Client: The target is aminoglycoside 6-adenylyltransferase from Ktedonobacter sp. SOSP1-52.

Target sequence: MSRQAQSFWYYLLDSVCKLRRGDQWGTRQLFHVTVVPPLIRLLRLEAGATSHWHGYPAPQGIERALSPKRLSQLNACLPASASLNGMADALKNAANLAYEVCSNLATQHSYAWPQELAERVKLTLAR

Starting nanobody: DVQLVESGGGLVQPGGSLRLSCAASESILGYYSSAWYRQGPGEQRELVAVIFSSGRTEYADSVKGRFTISRDNAKNMVYLLMSNLRPEDTAVYYCNRDGSDPWGQGTQVTVSS

Modelled complex:
């Protein structure tokens, strides 16, 4: 959990910085390549669907591995549009989802995670 | 959902002090960060001060040494003590938990001679 959480929050922060510079396509690429894979691994860990997850994190079967609520939240991390606002909403939704998942994992399994970094990223995304 | 209500704003002369208060409807302040933001006329909302779930605090460079954020978890209150106020501190101040919706209406602080 700790490595996936550190990667998620670190790269999400980097994505926020790119977004604020108006780098629309750079943000989309960074988010998809670096932020989404650890998010999927965190979701699988929470759901108990972690067998053989050490390789490249394929989303195969994710629709069956997640609760309807978690699947809906993951789908909200897809940008609704190419615009800066669409990317901002996707980043915010990803941050909110991951914070809940990391908090649950920490409570259930006493896993450490970079909670202060996560709090900082969420506050930076807030208007 | 948790509701946040800001209060304590007003008109003050430069160099003056104000204490802003933020009341939360539920006992959750120790689990999440709390922060004060401000928005001046025609400006973007900016983060002014944060108190993390750990209790550690951070401030925007423009207010360091003049503002102090604190919380009282037993009373579900977050405070912003503002000292040595300047005209550029004029804004609507918002408290927020965890950067999440919804936002309150804010409290107006006006610093003018």
């Amino acid at each position: 959990m700790s490595r996936q959480a550190q990667s998620f929050w670190y790269y999400l922060l980097d994505s926020v910085c790119k977004l604020r510079r108006g780098d629309q396509w750079g943000t989309r690429q960074l988010f998809h390549v670096t932020v989404v894979p650890p998010l999927i691994r965190l979701l699988r860990l929470e759901a108990g669907a972690t067998s053989h997850w050490h390789g490249y994190p394929a989303p195969q079967g994710i629709e069956r591995a997640l609760s309807p609520k978690r699947l809906s939240q993951l789908n909200a991390c897809l940008p609704a549009s190419a615009s800066l606002n669409g990317m901002a909403d996707a980043l915010k939704n990803a941050a909110n989802l991951a914070y809940e998942v990391c908090s649950n994992l920490a409570t259930q399994h006493s896993y450490a995670w970079p909670q202060e970094l996560a709090e900082r990223v969420k506050l930076t995304l807030a208007r | 959902d948790v509701q946040l209500v800001e209060s304590g704003g007003g008109l003050v002369q430069p160099g003056g002090s104000l204490r802003l208060s933020c009341a939360a409807s539920e006992s959750i302040l120790g689990y999440y960060s709390s922060a004060w933001y401000r928005q001046g006329p025609g400006e973007q909302r900016e983060l002014v001060a944060v108190i993390f779930s750990s209790g550690r605090t951070e401030y925007a460079d423009s207010v360091k040494g003049r503002f102090t954020i604190s919380r009282d978890n037993a009373k579900n209150m977050v405070y912003l003590l503002m000292s040595n106020l300047r005209p550029e501190d004029t804004a609507v101040y918002y408290c927020n938990r965890d950067g999440s919706d919804p936002w309150g209406q804010g409290t107006q602080v006006t610093v003018s001679s």

Consultant: All structures and effects on binding here are a model's presumably reasonable predictions, not measurements.

Client: Numbering sequentially along each chain, is F52V/R56S expected to increase the binder's affinity?

Consultant: No; a large decrease is expected. In the binder's CDR2, Phe52 lies against target Glu116, Glu119 and Arg120, while Arg56 forms a salt bridge with Glu116. The mutations remove an aromatic surface and a charge together, and the model cannot place the variant reliably. The starting design remains the parent for the next step.

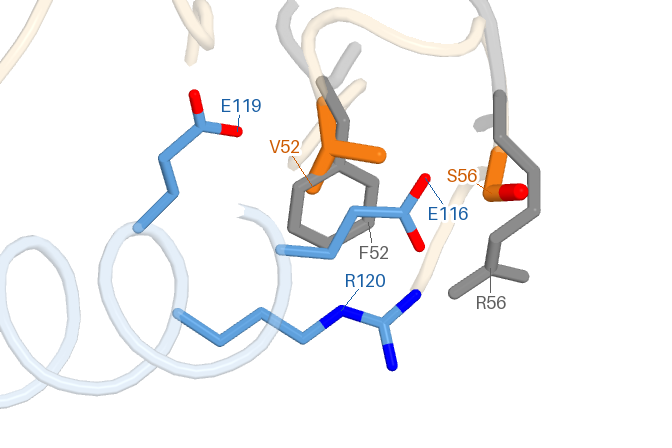
F52V/R56S near target Glu116, Glu119 and Arg120, with old side chains gray, new ones orange and target residues blue. Here and below, any dashes link polar atoms that lie close in one sampled model; the description keeps to bonds found in a majority of the models.

Client: Comment on whether S33F favours or disfavours binding.

Consultant: It is predicted to do neither. Ser33 in CDR1 rests on target Glu119, whereas phenylalanine meets Lys122 and Ala126 in a shifted pose. Binder Tyr31 gains contacts, but Tyr32 leaves target Tyr99 and binder Tyr37 loses its hydrogen bond to the target's Leu123 backbone. Gains and losses seem to cancel, and the parent stays.

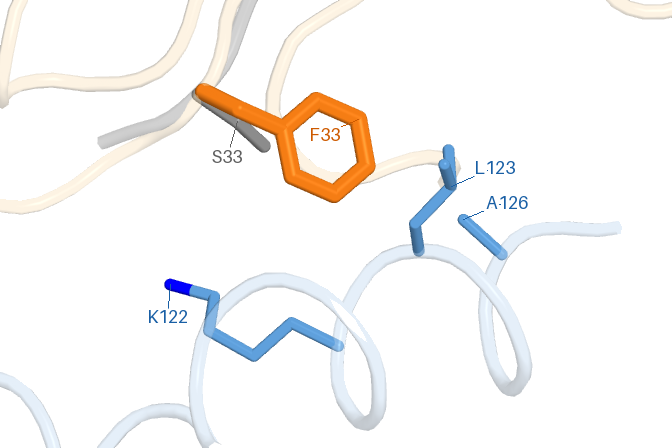
S33F with target Lys122, Leu123 and Ala126, the old binder laid onto the new pose.

Client: Does F52L/S53H leave the affinity intact?

Consultant: No, predicted affinity drops. Leu52 keeps only target Glu116 from the patch that phenylalanine covers. Ser53, also in CDR2, hydrogen-bonds to target Gln115 and Glu119; histidine keeps the bonding to Glu119 but merely leans on Gln115. Either loss could be responsible, and the pair is dropped.

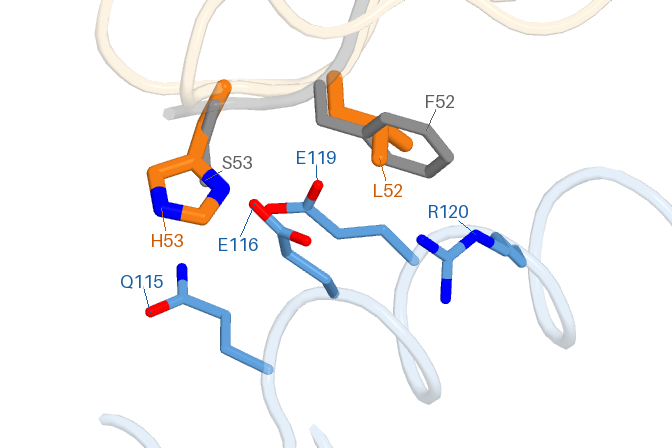
F52L/S53H beside target Gln115, Glu116, Glu119 and Arg120.

Client: Does Y31R render the binder less effective?

Consultant: No, it is predicted to bind more effectively. Tyr31 in CDR1 only grazes the target. Arg31 hydrogen-bonds to Ser103 and Asn104 on a target helix, and its backbone bonds to target Tyr99. A long, flexible side chain tipped with hydrogen-bond donors probably reaches polar groups that the stiff ring misses. Y31R joins the parent.

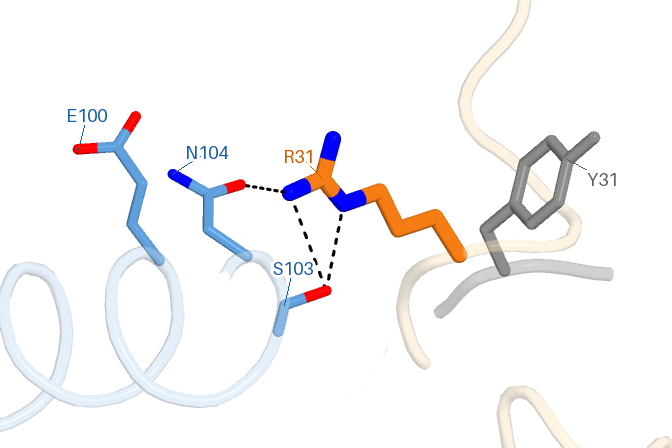
Y31R with target Glu100, Ser103 and Asn104.

Client: Is D98L/G99N expected to increase the affinity?

Consultant: Yes, an increase is expected. In CDR3, Leu98 gives up aspartate's salt bridge to target Lys122 but nestles against both Lys122 and Leu123. Asn99 rests on target Ala126, which glycine hardly reaches. The pose shifts, with binder Ser33 now hydrogen-bonding to target Glu119 and binder Asp1 pairing with target Lys69.

Leucine plausibly suits the nonpolar surface of Leu123 and the lysine's hydrocarbon stem, though neither mutation can be credited alone. Both are carried forward.

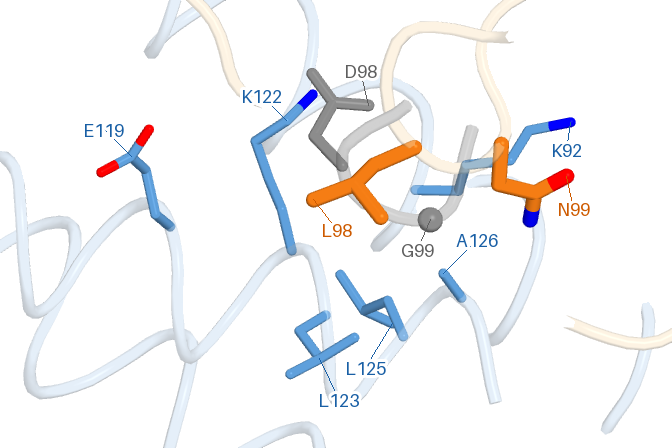
D98L/G99N among target Lys122, Leu123, Leu125 and Ala126.

Client: Comment on whether R56Y/E58M favours or disfavours binding.

Consultant: It strongly disfavours binding in the prediction. In the current parent, CDR2's Arg56 pairs with target Glu116, and Glu58 with Arg127 in a target loop. Neutral side chains can form neither salt bridge, which may be why no trustworthy arrangement of the complex emerges. The parent is unchanged.

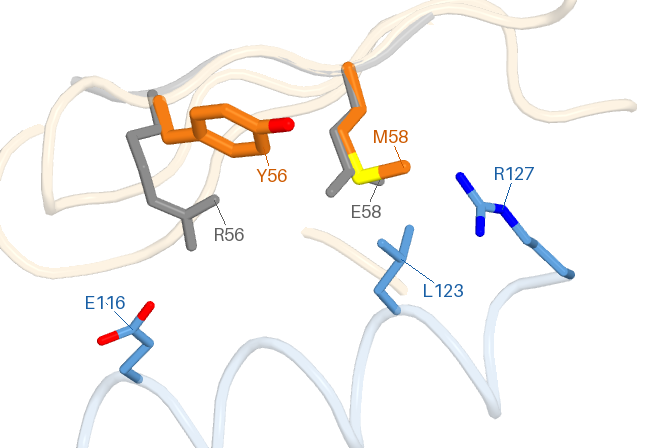
R56Y/E58M laid onto the earlier design's pose, with target Glu116, Leu123 and Arg127.

Client: Does N99Q leave the affinity intact?

Consultant: No, predicted affinity drops steeply. Binder Asn99 sits against target Ala126, and glutamine offers the same amide one methylene further out. The extra length may not fit, but the variant's placement is too uncertain for contacts to explain the result. Asn99 stays.

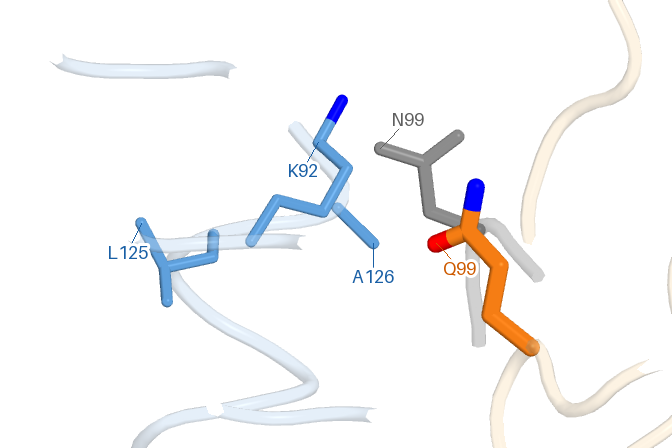
N99Q near target Lys92, Leu125 and Ala126.

Client: Does Y32N/S100N render the binder less effective?

Consultant: Yes, much less effective, according to the model. Tyr32 in CDR1 lies against target Tyr99, which the smaller asparagine scarcely reaches. In CDR3, Asn100 keeps serine's hydrogen bond to target Asn96, but binder Asp101 loses its salt bridge to target Lys92. The lost aromatic contact is a plausible cause, although this step does not isolate it. Neither mutation is kept.

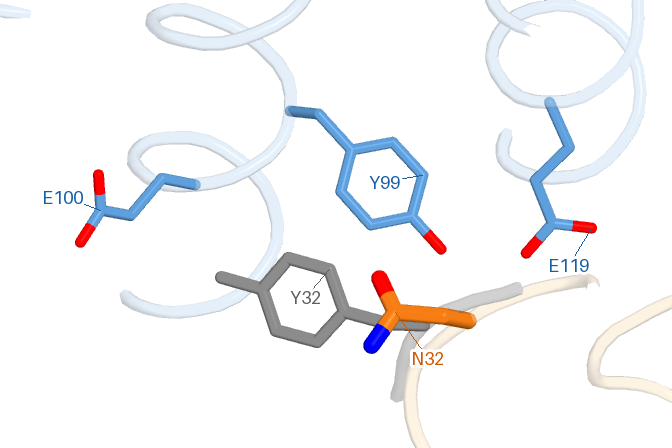
Y32N with target Tyr99, Glu100 and Glu119.

Client: Is E58D expected to increase the affinity?

Consultant: No; a decrease is expected. Binder Asp58 still pairs with target Arg127, as glutamate does, but the distant bridge from binder Asp101 to target Lys92 disappears. Perhaps the shorter side chain holds its partner at the cost of the fit elsewhere. The parent keeps Glu58.

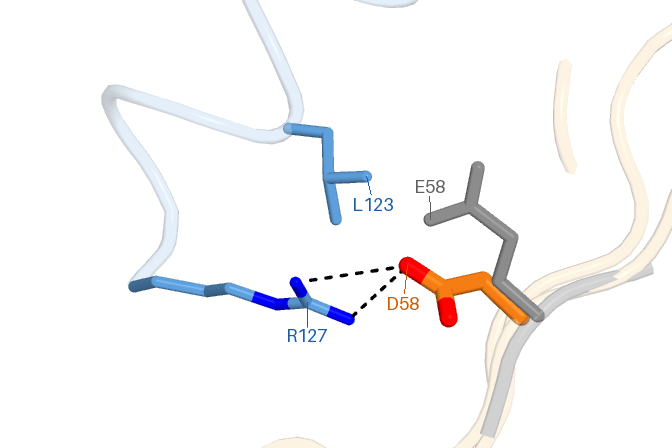
E58D beside target Leu123 and Arg127.

Client: Comment on whether S53F favours or disfavours binding.

Consultant: It is predicted to disfavour binding heavily. Phenylalanine touches target Gln115 and Glu119 and keeps the backbone bond to Glu119, but it cannot replace the hydrogen bonds of serine's hydroxyl. Binder Phe52 also loses contact with target Leu123. This polar spot seems ill suited to a bulky nonpolar ring, so Ser53 stays.

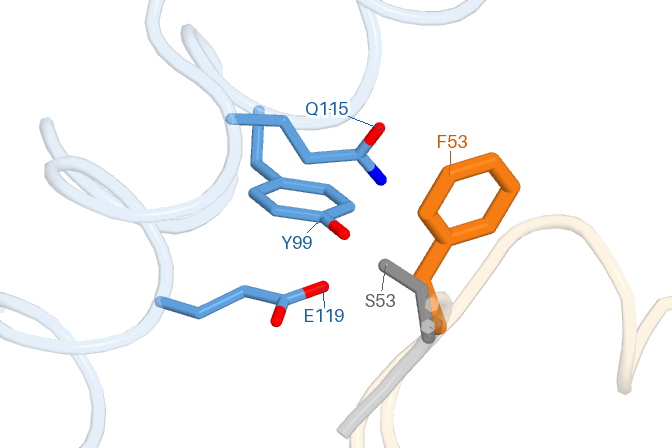
S53F with target Tyr99, Gln115 and Glu119.

Client: Does F52G/S53D leave the affinity intact?

Consultant: No, computed affinity falls sharply. Binder Phe52 covers target Glu119 and Leu123, while glycine makes no lasting contact. Asp53 finds a salt bridge to target Lys122, but gives up serine's hydrogen bonds and puts a negative charge near Glu119. The pose moves and binder Arg31 loses backbone bonds to the target. Lost packing and repulsion may both contribute, and the parent stands.

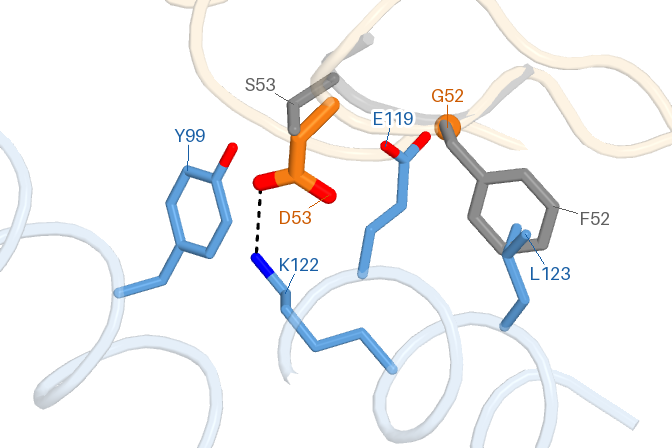
F52G/S53D with target Tyr99, Glu119, Lys122 and Leu123, the old binder laid onto the new pose.

Client: Does L98Y render the binder less effective?

Consultant: Yes, it is expected to be far less effective. Binder Leu98 fits against target Lys122 and Leu123. Tyrosine is longer and more rigid, so it may crowd that helix, though the model offers no dependable complex in which to check. Leu98 is retained.

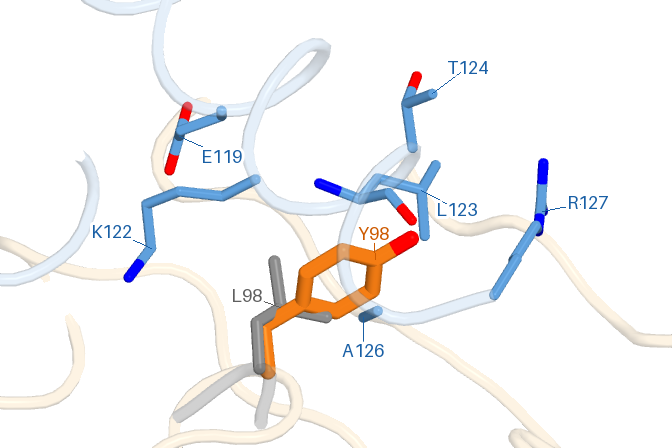
L98Y laid onto the earlier design's pose, near target Glu119, Lys122, Leu123 and Ala126.

Client: Is S100E expected to increase the affinity?

Consultant: Yes, the model expects a gain. Binder Ser100 hydrogen-bonds to target Asn96; glutamate rests on Asn96 and extends to form a salt bridge with target Lys122. Binder Asn99 now bonds to Asn96, and the Leu98 backbone to Lys122, while binder Asp1 loses target Lys69.

The lysine thus regains an acidic partner while leucine keeps its packing, which probably accounts for the gain. S100E enters the parent.

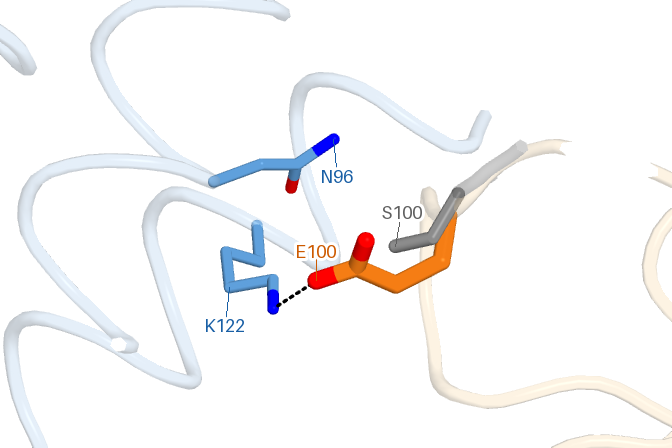
S100E with target Asn96 and Lys122.

Client: Comment on whether S53N favours or disfavours binding.

Consultant: It disfavours binding in the model. Binder Asn53 keeps a hydrogen bond to target Gln115 and the backbone bond to Glu119, but loses the side-chain bond to Glu119. Polarity alone seems insufficient: serine's compact hydroxyl serves both partners, as none of its replacements does. The parent keeps serine.

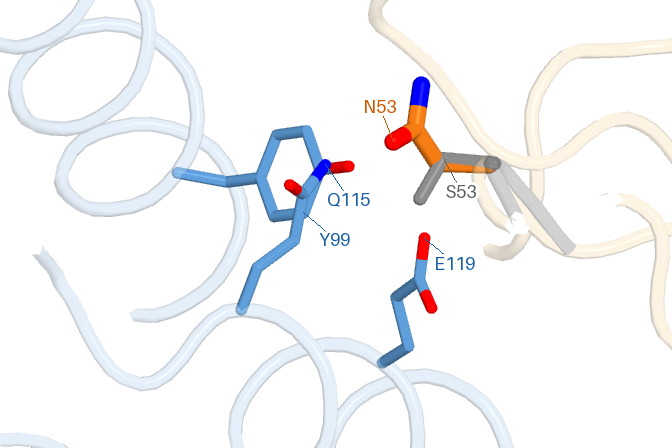
S53N beside target Tyr99, Gln115 and Glu119.

Client: Does R31Y leave the affinity intact?

Consultant: No, a large drop is predicted. Restoring tyrosine preserves the backbone bond to target Tyr99, but loses arginine's hydrogen bond to Ser103 and its backbone bond to Gln115. Binder Leu98 also loses its bond to target Lys122. This agrees with the earlier step at position 31, and arginine stays.

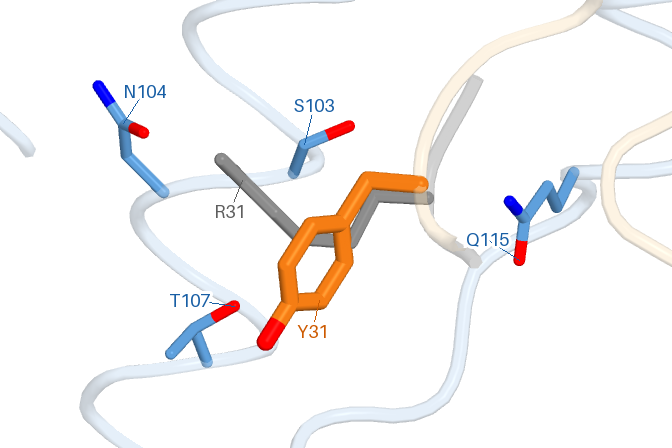
R31Y with target Ser103, Asn104, Thr107 and Gln115.

Client: Does S33G render the binder less effective?

Consultant: Yes, less effective by prediction. Binder Ser33 hydrogen-bonds to target Glu119 through its side chain, whereas glycine can use only its backbone. Binder Arg31 trades target Tyr99 and Ser103 for Thr107, and binder Ser53 loses its bond to target Gln115. The hydroxyl may help hold this network in place, so the mutation is set aside.

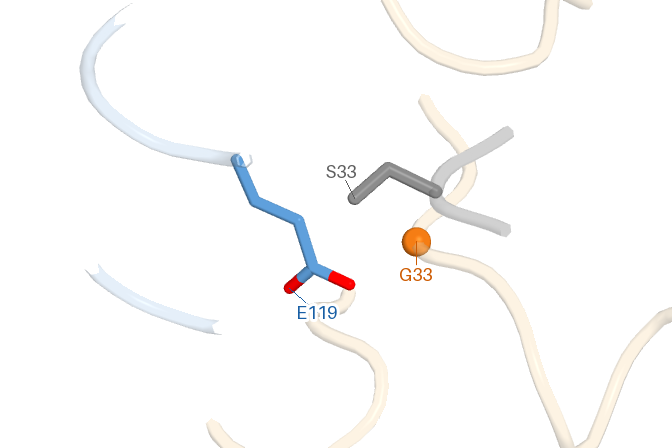
S33G beside target Glu119.

Client: Which design comes out best overall?

Consultant: The one carrying Y31R/D98L/G99N/S100E. It is predicted to bind far better than the start, and its interface is modelled with confidence.

Its sequence is: DVQLVESGGGLVQPGGSLRLSCAASESILGRYSSAWYRQGPGEQRELVAVIFSSGRTEYADSVKGRFTISRDNAKNMVYLLMSNLRPEDTAVYYCNRLNEDPWGQGTQVTVSS

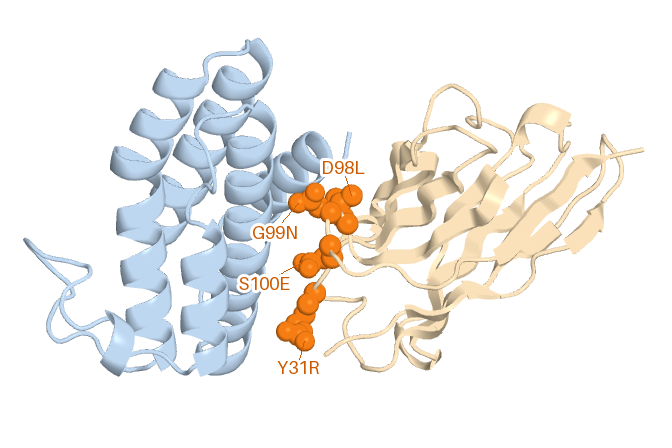
The whole final complex, with the target pale blue, the binder pale orange and side chains that differ from the start as orange spheres.

Client: What does this target want from a binder?

Consultant: The predictions favour a mostly polar grip on its helices, supported by a few well-fitted nonpolar side chains. In CDR1, that means a long hydrogen-bond donor, Arg31, reaching target Ser103, and a hydroxyl at 33 for target Glu119. In CDR2, it means a small serine at 53 bridging target Gln115 and Glu119, and a full-length glutamate at 58 for target Arg127. Aromatic Tyr32 against target Tyr99 and Phe52 over target Glu119 and Leu123 also look worth keeping, as does Arg56, though each was changed only alongside another residue.

In CDR3, the predictions favour aliphatic Leu98 against target Lys122, Leu123 and Ala126, a short amide at 99 bonding to target Asn96, and acidic Glu100 and Asp101 pairing with target Lys122 and Lys92.

They argue against tyrosine at 31 or 98, larger side chains at 53, glycine at 33, and stripping CDR2 of its aromatic ring or its charges. Even conservative swaps such as E58D and N99Q are predicted to weaken binding, so side-chain length appears to matter along with chemistry.